Interviewer: The target is a YdhG-like domain-containing protein from Chryseobacterium: MNPIQEYFYRIDEPARSTLLFLRKKILESDPENITETLSFGLPFFKFKKKMLCYLYYSKKHKKHYISFYHGDRLDHPLLISEGRKKFKILLIDENEDLPVELILSLIMEVKKHIKF

The starting binder is an antibody Fv: VH: EVQLVESGGGLVQPGGSLRLSCAASGFTFSSYYMNWVRQAPGKGLEWVGEIRTKRTGYTTHYAESVKGRFTISRDDSKNSLYLQMNSLKTEDTAVYYCARDSYPDGSSASSSEEDAPWGQGTTVTVSS VL: DIVMTQTPLSLSVTPGQPASISCKSSQSLGPDGEPQKLNWVLQKPGQSPQRLIYEVSNRDSGVPDRFSGSGSGTDFTLKISRVEAEDVGVYYCMQTLQGWTFGQGTKLEIK

In silico complex, binder last:
Amino acid sequence: MNPIQEYFYRIDEPARSTLLFLRKKILESDPENITETLSFGLPFFKFKKKMLCYLYYSKKHKKHYISFYHGDRLDHPLLISEGRKKFKILLIDENEDLPVELILSLIMEVKKHIKF
Amino acid sequence: EVQLVESGGGLVQPGGSLRLSCAASGFTFSSYYMNWVRQAPGKGLEWVGEIRTKRTGYTTHYAESVKGRFTISRDDSKNSLYLQMNSLKTEDTAVYYCARDSYPDGSSASSSEEDAPWGQGTTVTVSS
Amino acid sequence: DIVMTQTPLSLSVTPGQPASISCKSSQSLGPDGEPQKLNWVLQKPGQSPQRLIYEVSNRDSGVPDRFSGSGSGTDFTLKISRVEAEDVGVYYCMQTLQGWTFGQGTKLEIK
């Protein structure tokens, strides 16, 4: 099992399936330019080799989340910083529908701030 | 309530072999990564290696100092962790502890359970 | 491999006085702004090690609030606001990002 798959397999259902679906949607949104990698033991997504976002778990909130780079430039009521300088997170409730359209729109906003 | 009990330590000559056991109780053993840690007399703690869960294929990782000589295994049906030590050296003399990883495999990466216990240790002496 | 370096290696403290232990890692133990994969473990005389603090600043159940952890990236600190006789032992920082690696230990004694 590759290390990225291993991260997801450590997670119980229903969260595992939700996060695997999110992973698929992120990659499918731009299959030529978005790649995934493992950093700090976490799934990271990059646009043309520049940081976009990563997935992790908040012990404080007891929820998984997606963390967006350039979060200081993103404005949305559901994003929280919690002392992060460059990132903001969106909490994922495993018992509710995944807000795929919102997440993909935030990724598009992150792309606008990437410098090459 | 969560308990880890090591056994199988003893006196052995250099080049010899020894097998340590760790009996686990009070938690779902099969859901956790397990670790061996050792402490040479008068020295600090040294990680020996880990074994992961069935879902990950029981993968193992070792400190460089023991790679190729030590083998970690587990029997989930017996709630038991094992350390097979071969080609023992005098520098392997230590108290050996088993220790549970903080998080169970297969849960949402949630907070640790109440305890993260270590066993009482079992002593291995490698001497002529 | 990630190297963990503790200072000081020995402390002698008058009861009731504060103590501070520094731990430095050779590389970052997590993404910027996230809790780093750094634990503190206490080994009291004649006992097995026991976890005191996990992920930098979270005290385990039963650990007094006079213990606090802080830090990020590569620099971490354990503080004891008022040392008590029961606090004697050896304190280890450890990283849990890639296997486990321990600092050298800091022996805390009562003066």

Where do they meet?

Designer: The heavy chain covers target E6 and R10, on a helix, while the light chain lies against target F40, L42, Y54, Y65 and R84. Both reach target K59. Numbering runs sequentially along each chain. All structures and outcomes here are computed, not measured.

Interviewer: What does heavy T to R at position 56 do?

Designer: The threonine rests against target E6. With arginine the modelled interface deteriorates, so the parent sequence, our best design so far, stays. The mutant has no reliable pose, but the long side chain may fit poorly despite a charge that complements glutamate.

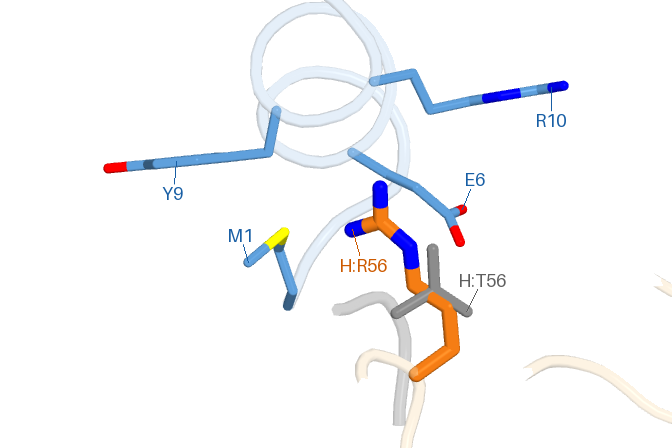
Heavy T to R at position 56, with the old side chain gray, the new one orange, and target M1, E6, Y9 and R10 blue. Only one of the repeated predictions is pictured each time, with dashes for its possible hydrogen bonds; a bond that most other predictions lack is treated as absent in the text.

Interviewer: And heavy S to Y at position 108 with A to G at position 109?

Designer: The serine lies against target Y57 and H64, which the alanine only grazes. The modelled interface improves, and this mutant becomes the parent sequence. The tyrosine meets target Y7, and heavy D105 gains a salt bridge to target R10, though light E34 loses target Y54. A broad ring beside a flexible glycine may seat the loop better, but neither mutation can take the credit alone.

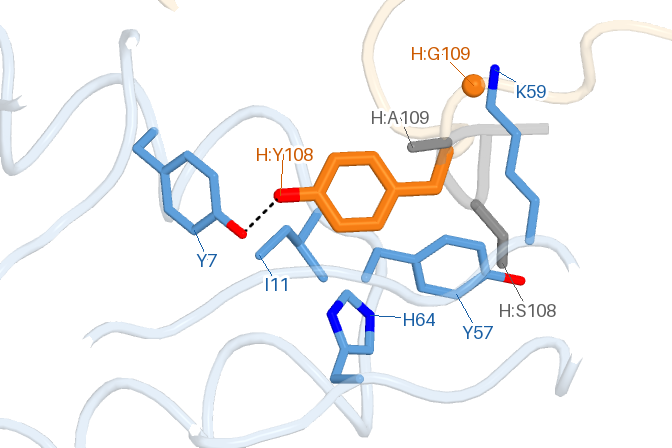
Heavy S to Y at position 108 and A to G at position 109 near target Y7, I11, Y57, K59 and H64, with the old binder overlaid on the new pose.

Interviewer: What about heavy R to K at position 52 with light G to Y at position 30?

Designer: The arginine forms a salt bridge with target E6, and the glycine brushes target F40. By the model, this mutant is far less likely to bind. Its placement is uncertain; lysine's shorter reach, tyrosine's bulk or both could be responsible.

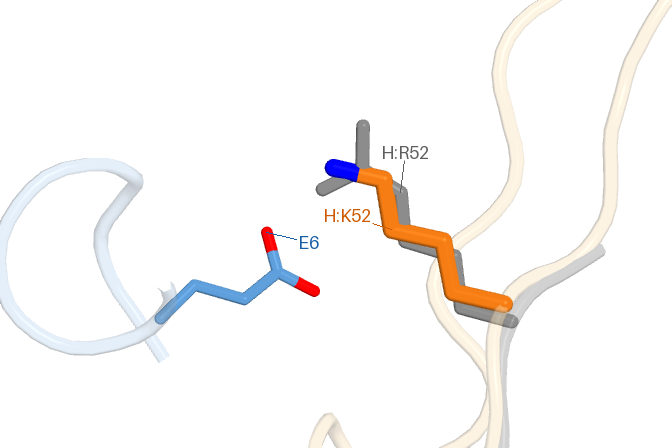
Heavy R to K at position 52 beside target E6, overlaid on the parent's pose.

Interviewer: How does heavy T to K at position 59 fare?

Designer: The threonine hydrogen-bonds to target E6. The modelled interface deteriorates, even though the lysine makes a salt bridge with that same glutamate. The contacts don't explain the loss.

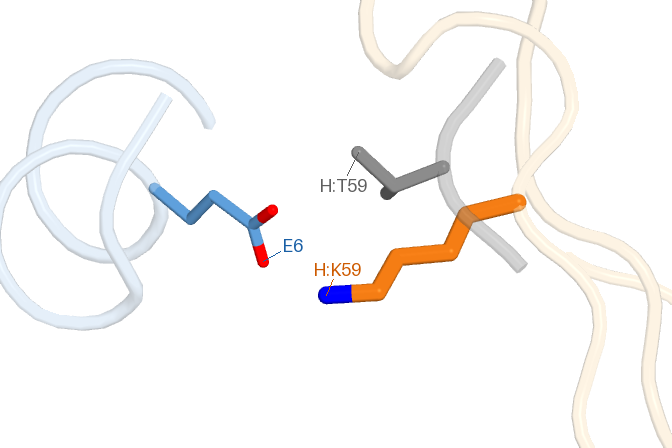
Heavy T to K at position 59 beside target E6.

Interviewer: And light L to W at position 97?

Designer: The leucine sits against target F40. Tryptophan makes binding much less likely, by the model, and no dependable pose emerges. Its double ring is perhaps too large for this hydrophobic contact.

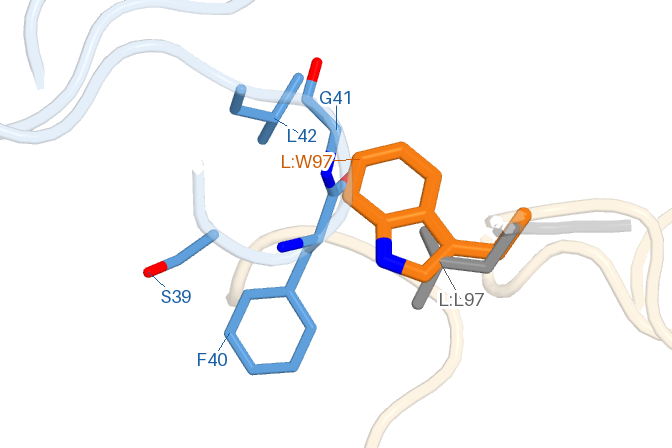
Light L to W at position 97 near target S39, F40, G41 and L42, overlaid on the parent's pose.

Interviewer: What happens with heavy R to H at position 55?

Designer: The arginine leans on target Y9, hydrogen-bonds to its backbone and pairs with target D12, although the positive target R16 is close. The modelled interface deteriorates sharply. Histidine cannot be placed with confidence, but being shorter and mostly neutral, it probably cannot replace those bonds.

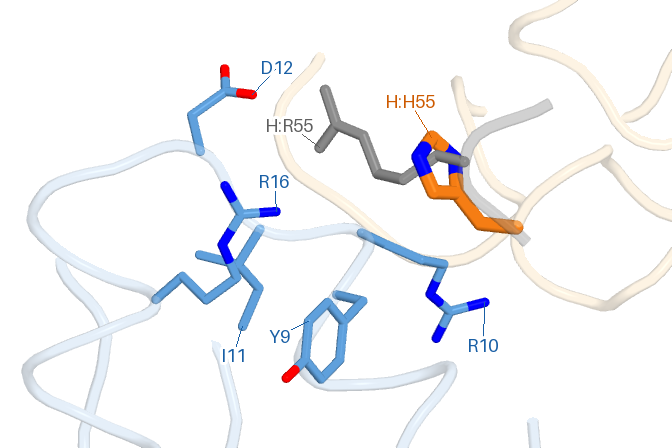
Heavy R to H at position 55 among target Y9, R10, I11, D12 and R16.

Interviewer: And heavy R to Y at position 52?

Designer: This replaces the arginine paired with target E6, and the mutant is less likely to bind, by the model. Tyrosine still touches the glutamate but makes no polar bond to it, suggesting that contact alone is not enough.

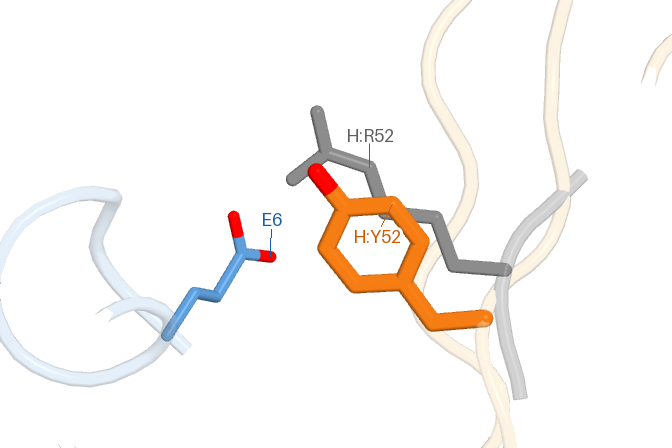
Heavy R to Y at position 52 beside target E6.

Interviewer: What of heavy Y to W at position 33 with light G to L at position 30?

Designer: The tyrosine lies against target R10, and the glycine is at the edge of target F40. The modelled interface deteriorates greatly, leaving no trustworthy pose. Both mutations add bulk, so crowding is plausible at either site.

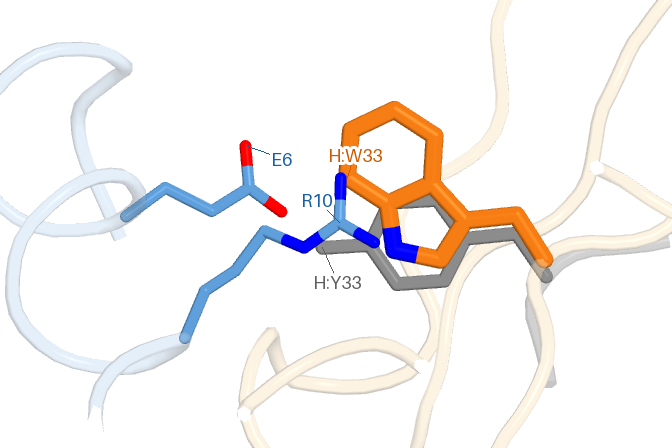
Heavy Y to W at position 33 near target E6 and R10, overlaid on the parent's pose.

Interviewer: And light D to E at position 32?

Designer: The aspartate only skims target Y54, R84 and K85. Here the modelled interface improves greatly, and the mutation joins the parent sequence. Glutamate settles against target R84 and K85, hydrogen-bonding to the K85 backbone while its own backbone bonds to R84. The charge is unchanged, so the extra carbon's reach is the likely reason.

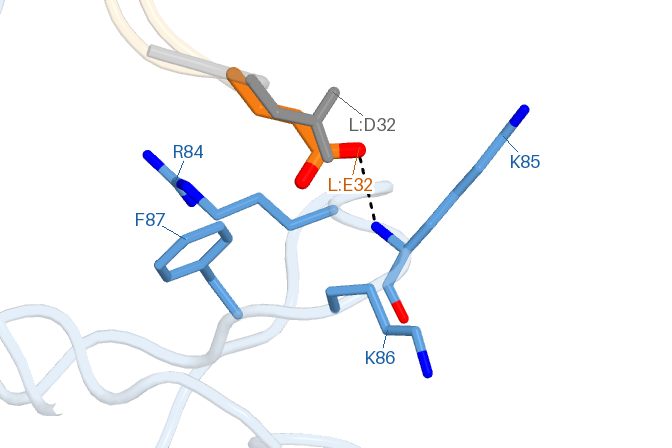
Light D to E at position 32 beside target R84, K85, K86 and F87.

Interviewer: How about heavy Y to N at position 108 with G to R at position 109?

Designer: In this parent sequence the tyrosine contacts target Y7, R10, I11 and Y56, while the glycine grazes target Y57 and K59. Binding becomes less likely, by the model. Asparagine just reaches target Y57, arginine finds no lasting partner, and heavy Y103 and D105 lose their bonds to target K59 and R10. Losing the ring, the flexibility or both may unsettle the loop.

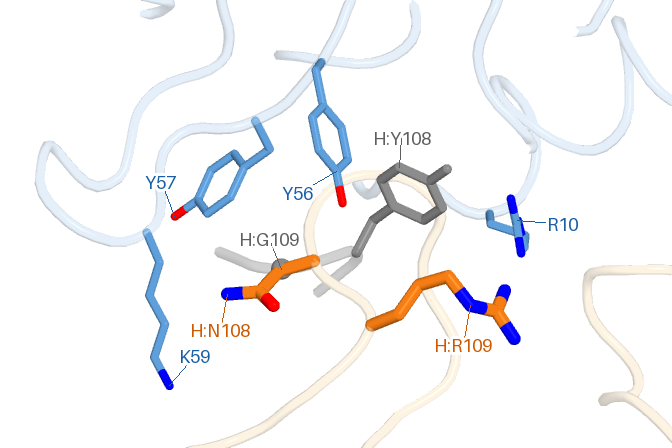
Heavy Y to N at position 108 and G to R at position 109 near target R10, Y56, Y57 and K59, with the old binder overlaid on the new pose.

Interviewer: What does light E to G at position 32 do?

Designer: The glutamate holds target R84 and K85, and without it the modelled interface deteriorates severely. Glycine keeps only faint contact with target R84 and F87. As with aspartate, the inference is that it falls short of gripping this loop.

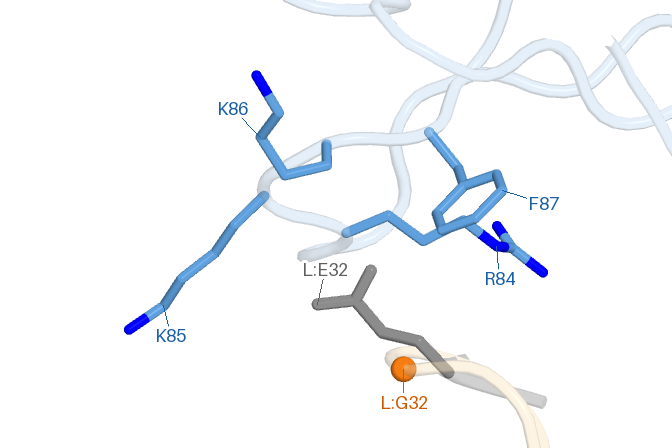
Light E to G at position 32 beside target R84, K85, K86 and F87.

Interviewer: And heavy Y to F at position 103 with light L to V at position 29?

Designer: The tyrosine touches and hydrogen-bonds to target K59, while the leucine brushes target F40. The model makes this mutant far less likely to bind. Neither new residue keeps a stable target contact. The missing hydroxyl may matter, but so may leucine's role in shaping its loop.

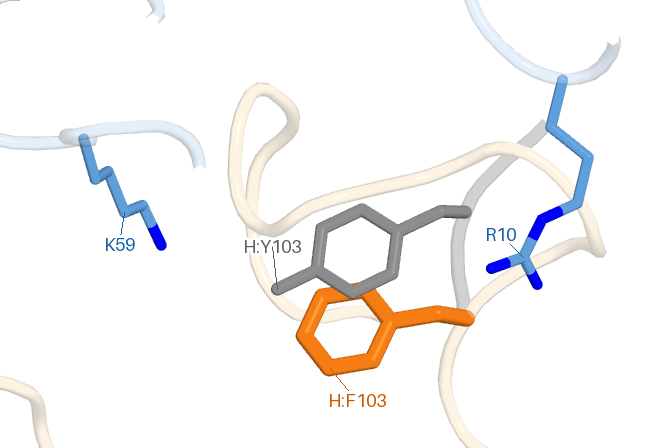
Heavy Y to F at position 103 near target R10 and K59.

Interviewer: What about heavy G to Y at position 106?

Designer: The glycine shares a backbone-to-backbone hydrogen bond with target R10. The modelled interface holds about level, so the parent sequence stays. Tyrosine skims target R10, I11 and D12, and heavy D105 loses its salt bridge. Heavy Y108 picks up a backbone bond to target R10, which may compensate.

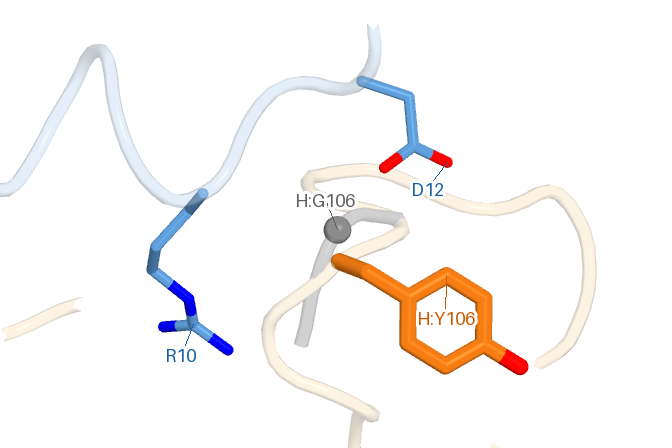
Heavy G to Y at position 106 near target R10 and D12.

Interviewer: And heavy T to S at position 56?

Designer: The threonine sits against target E6. By the model, binding is about as likely as before, and the mutation is not kept. Serine retains the contact and adds a hydrogen bond to E6 while heavy T59 loses its own, apparently an even trade.

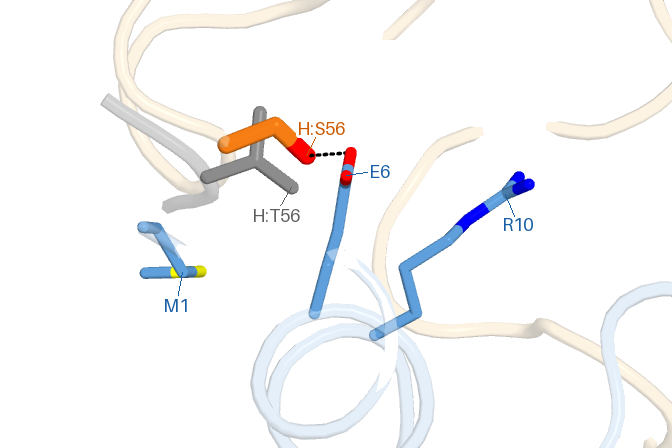
Heavy T to S at position 56 near target M1, E6 and R10.

Interviewer: How does heavy T to S at position 53 fare?

Designer: This threonine has no consistent contact with the target. The modelled interface improves, giving a new parent sequence. Serine makes no regular contact either, but heavy T56 now touches target R10, and heavy Y103 trades its hydrogen bond to target K59 for a backbone bond to R10. The effect is presumably indirect, through loop shape.

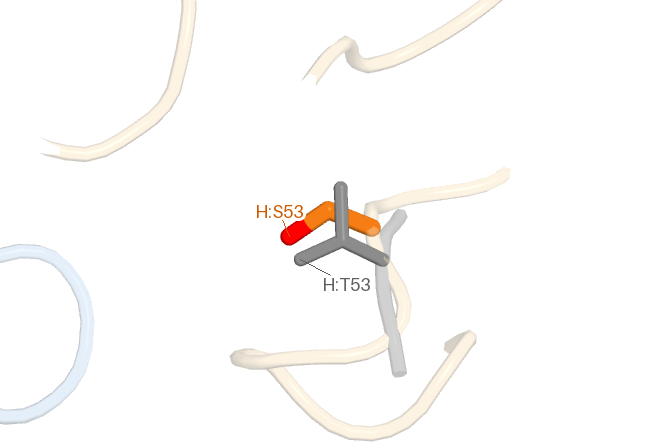
Heavy T to S at position 53, with no target residue near enough to draw.

Interviewer: And heavy R to H at position 52?

Designer: The arginine still forms its salt bridge with target E6. The modelled interface is essentially unchanged, and the parent sequence keeps arginine. Histidine hydrogen-bonds to E6, which tyrosine does not, so a polar bond may matter more here than a full charge.

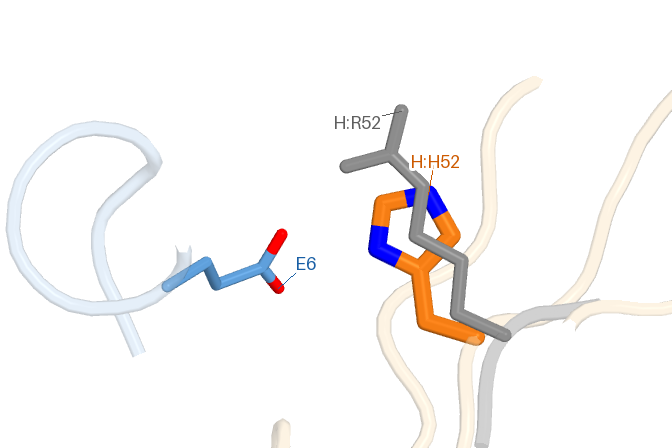
Heavy R to H at position 52 beside target E6.

Interviewer: Which sequence ranks best overall?

Designer: The one carrying heavy S53, Y108 and G109 with light E32. By the model, it is far more likely to bind than the start, and its interface is confidently predicted: VH: EVQLVESGGGLVQPGGSLRLSCAASGFTFSSYYMNWVRQAPGKGLEWVGEIRSKRTGYTTHYAESVKGRFTISRDDSKNSLYLQMNSLKTEDTAVYYCARDSYPDGSYGSSSEEDAPWGQGTTVTVSS VL: DIVMTQTPLSLSVTPGQPASISCKSSQSLGPEGEPQKLNWVLQKPGQSPQRLIYEVSNRDSGVPDRFSGSGSGTDFTLKISRVEAEDVGVYYCMQTLQGWTFGQGTKLEIK

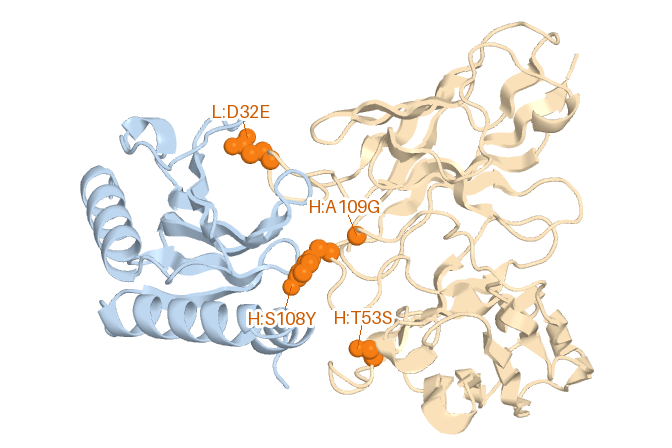
The whole final complex, with the target pale blue, the binder pale orange, and side chains that differ from the start as orange spheres.

Interviewer: So what does this target want from a binder?

Designer: Around target E6, the predictions favor a polar partner, arginine or histidine, at heavy position 52, a small hydroxyl side chain at heavy 56 and threonine at heavy 59. Nearby they favor serine at heavy 53, and arginine at heavy 55 to span target Y9, R10 and D12. Heavy Y108 and G109 are favored as a pair, with the ring against target I11, Y57 and H64. On the light chain, they favor glutamate at 32 to reach target R84 and K85, and leucine at 97 against target F40.

They disfavor long positive side chains at heavy 56 and 59, tyrosine at heavy 52, histidine at heavy 55, tryptophan at light 97 and shorter residues at light 32. Keeping heavy Y33 and Y103 and light L29 and G30 also looks prudent, though that evidence comes only from paired mutations.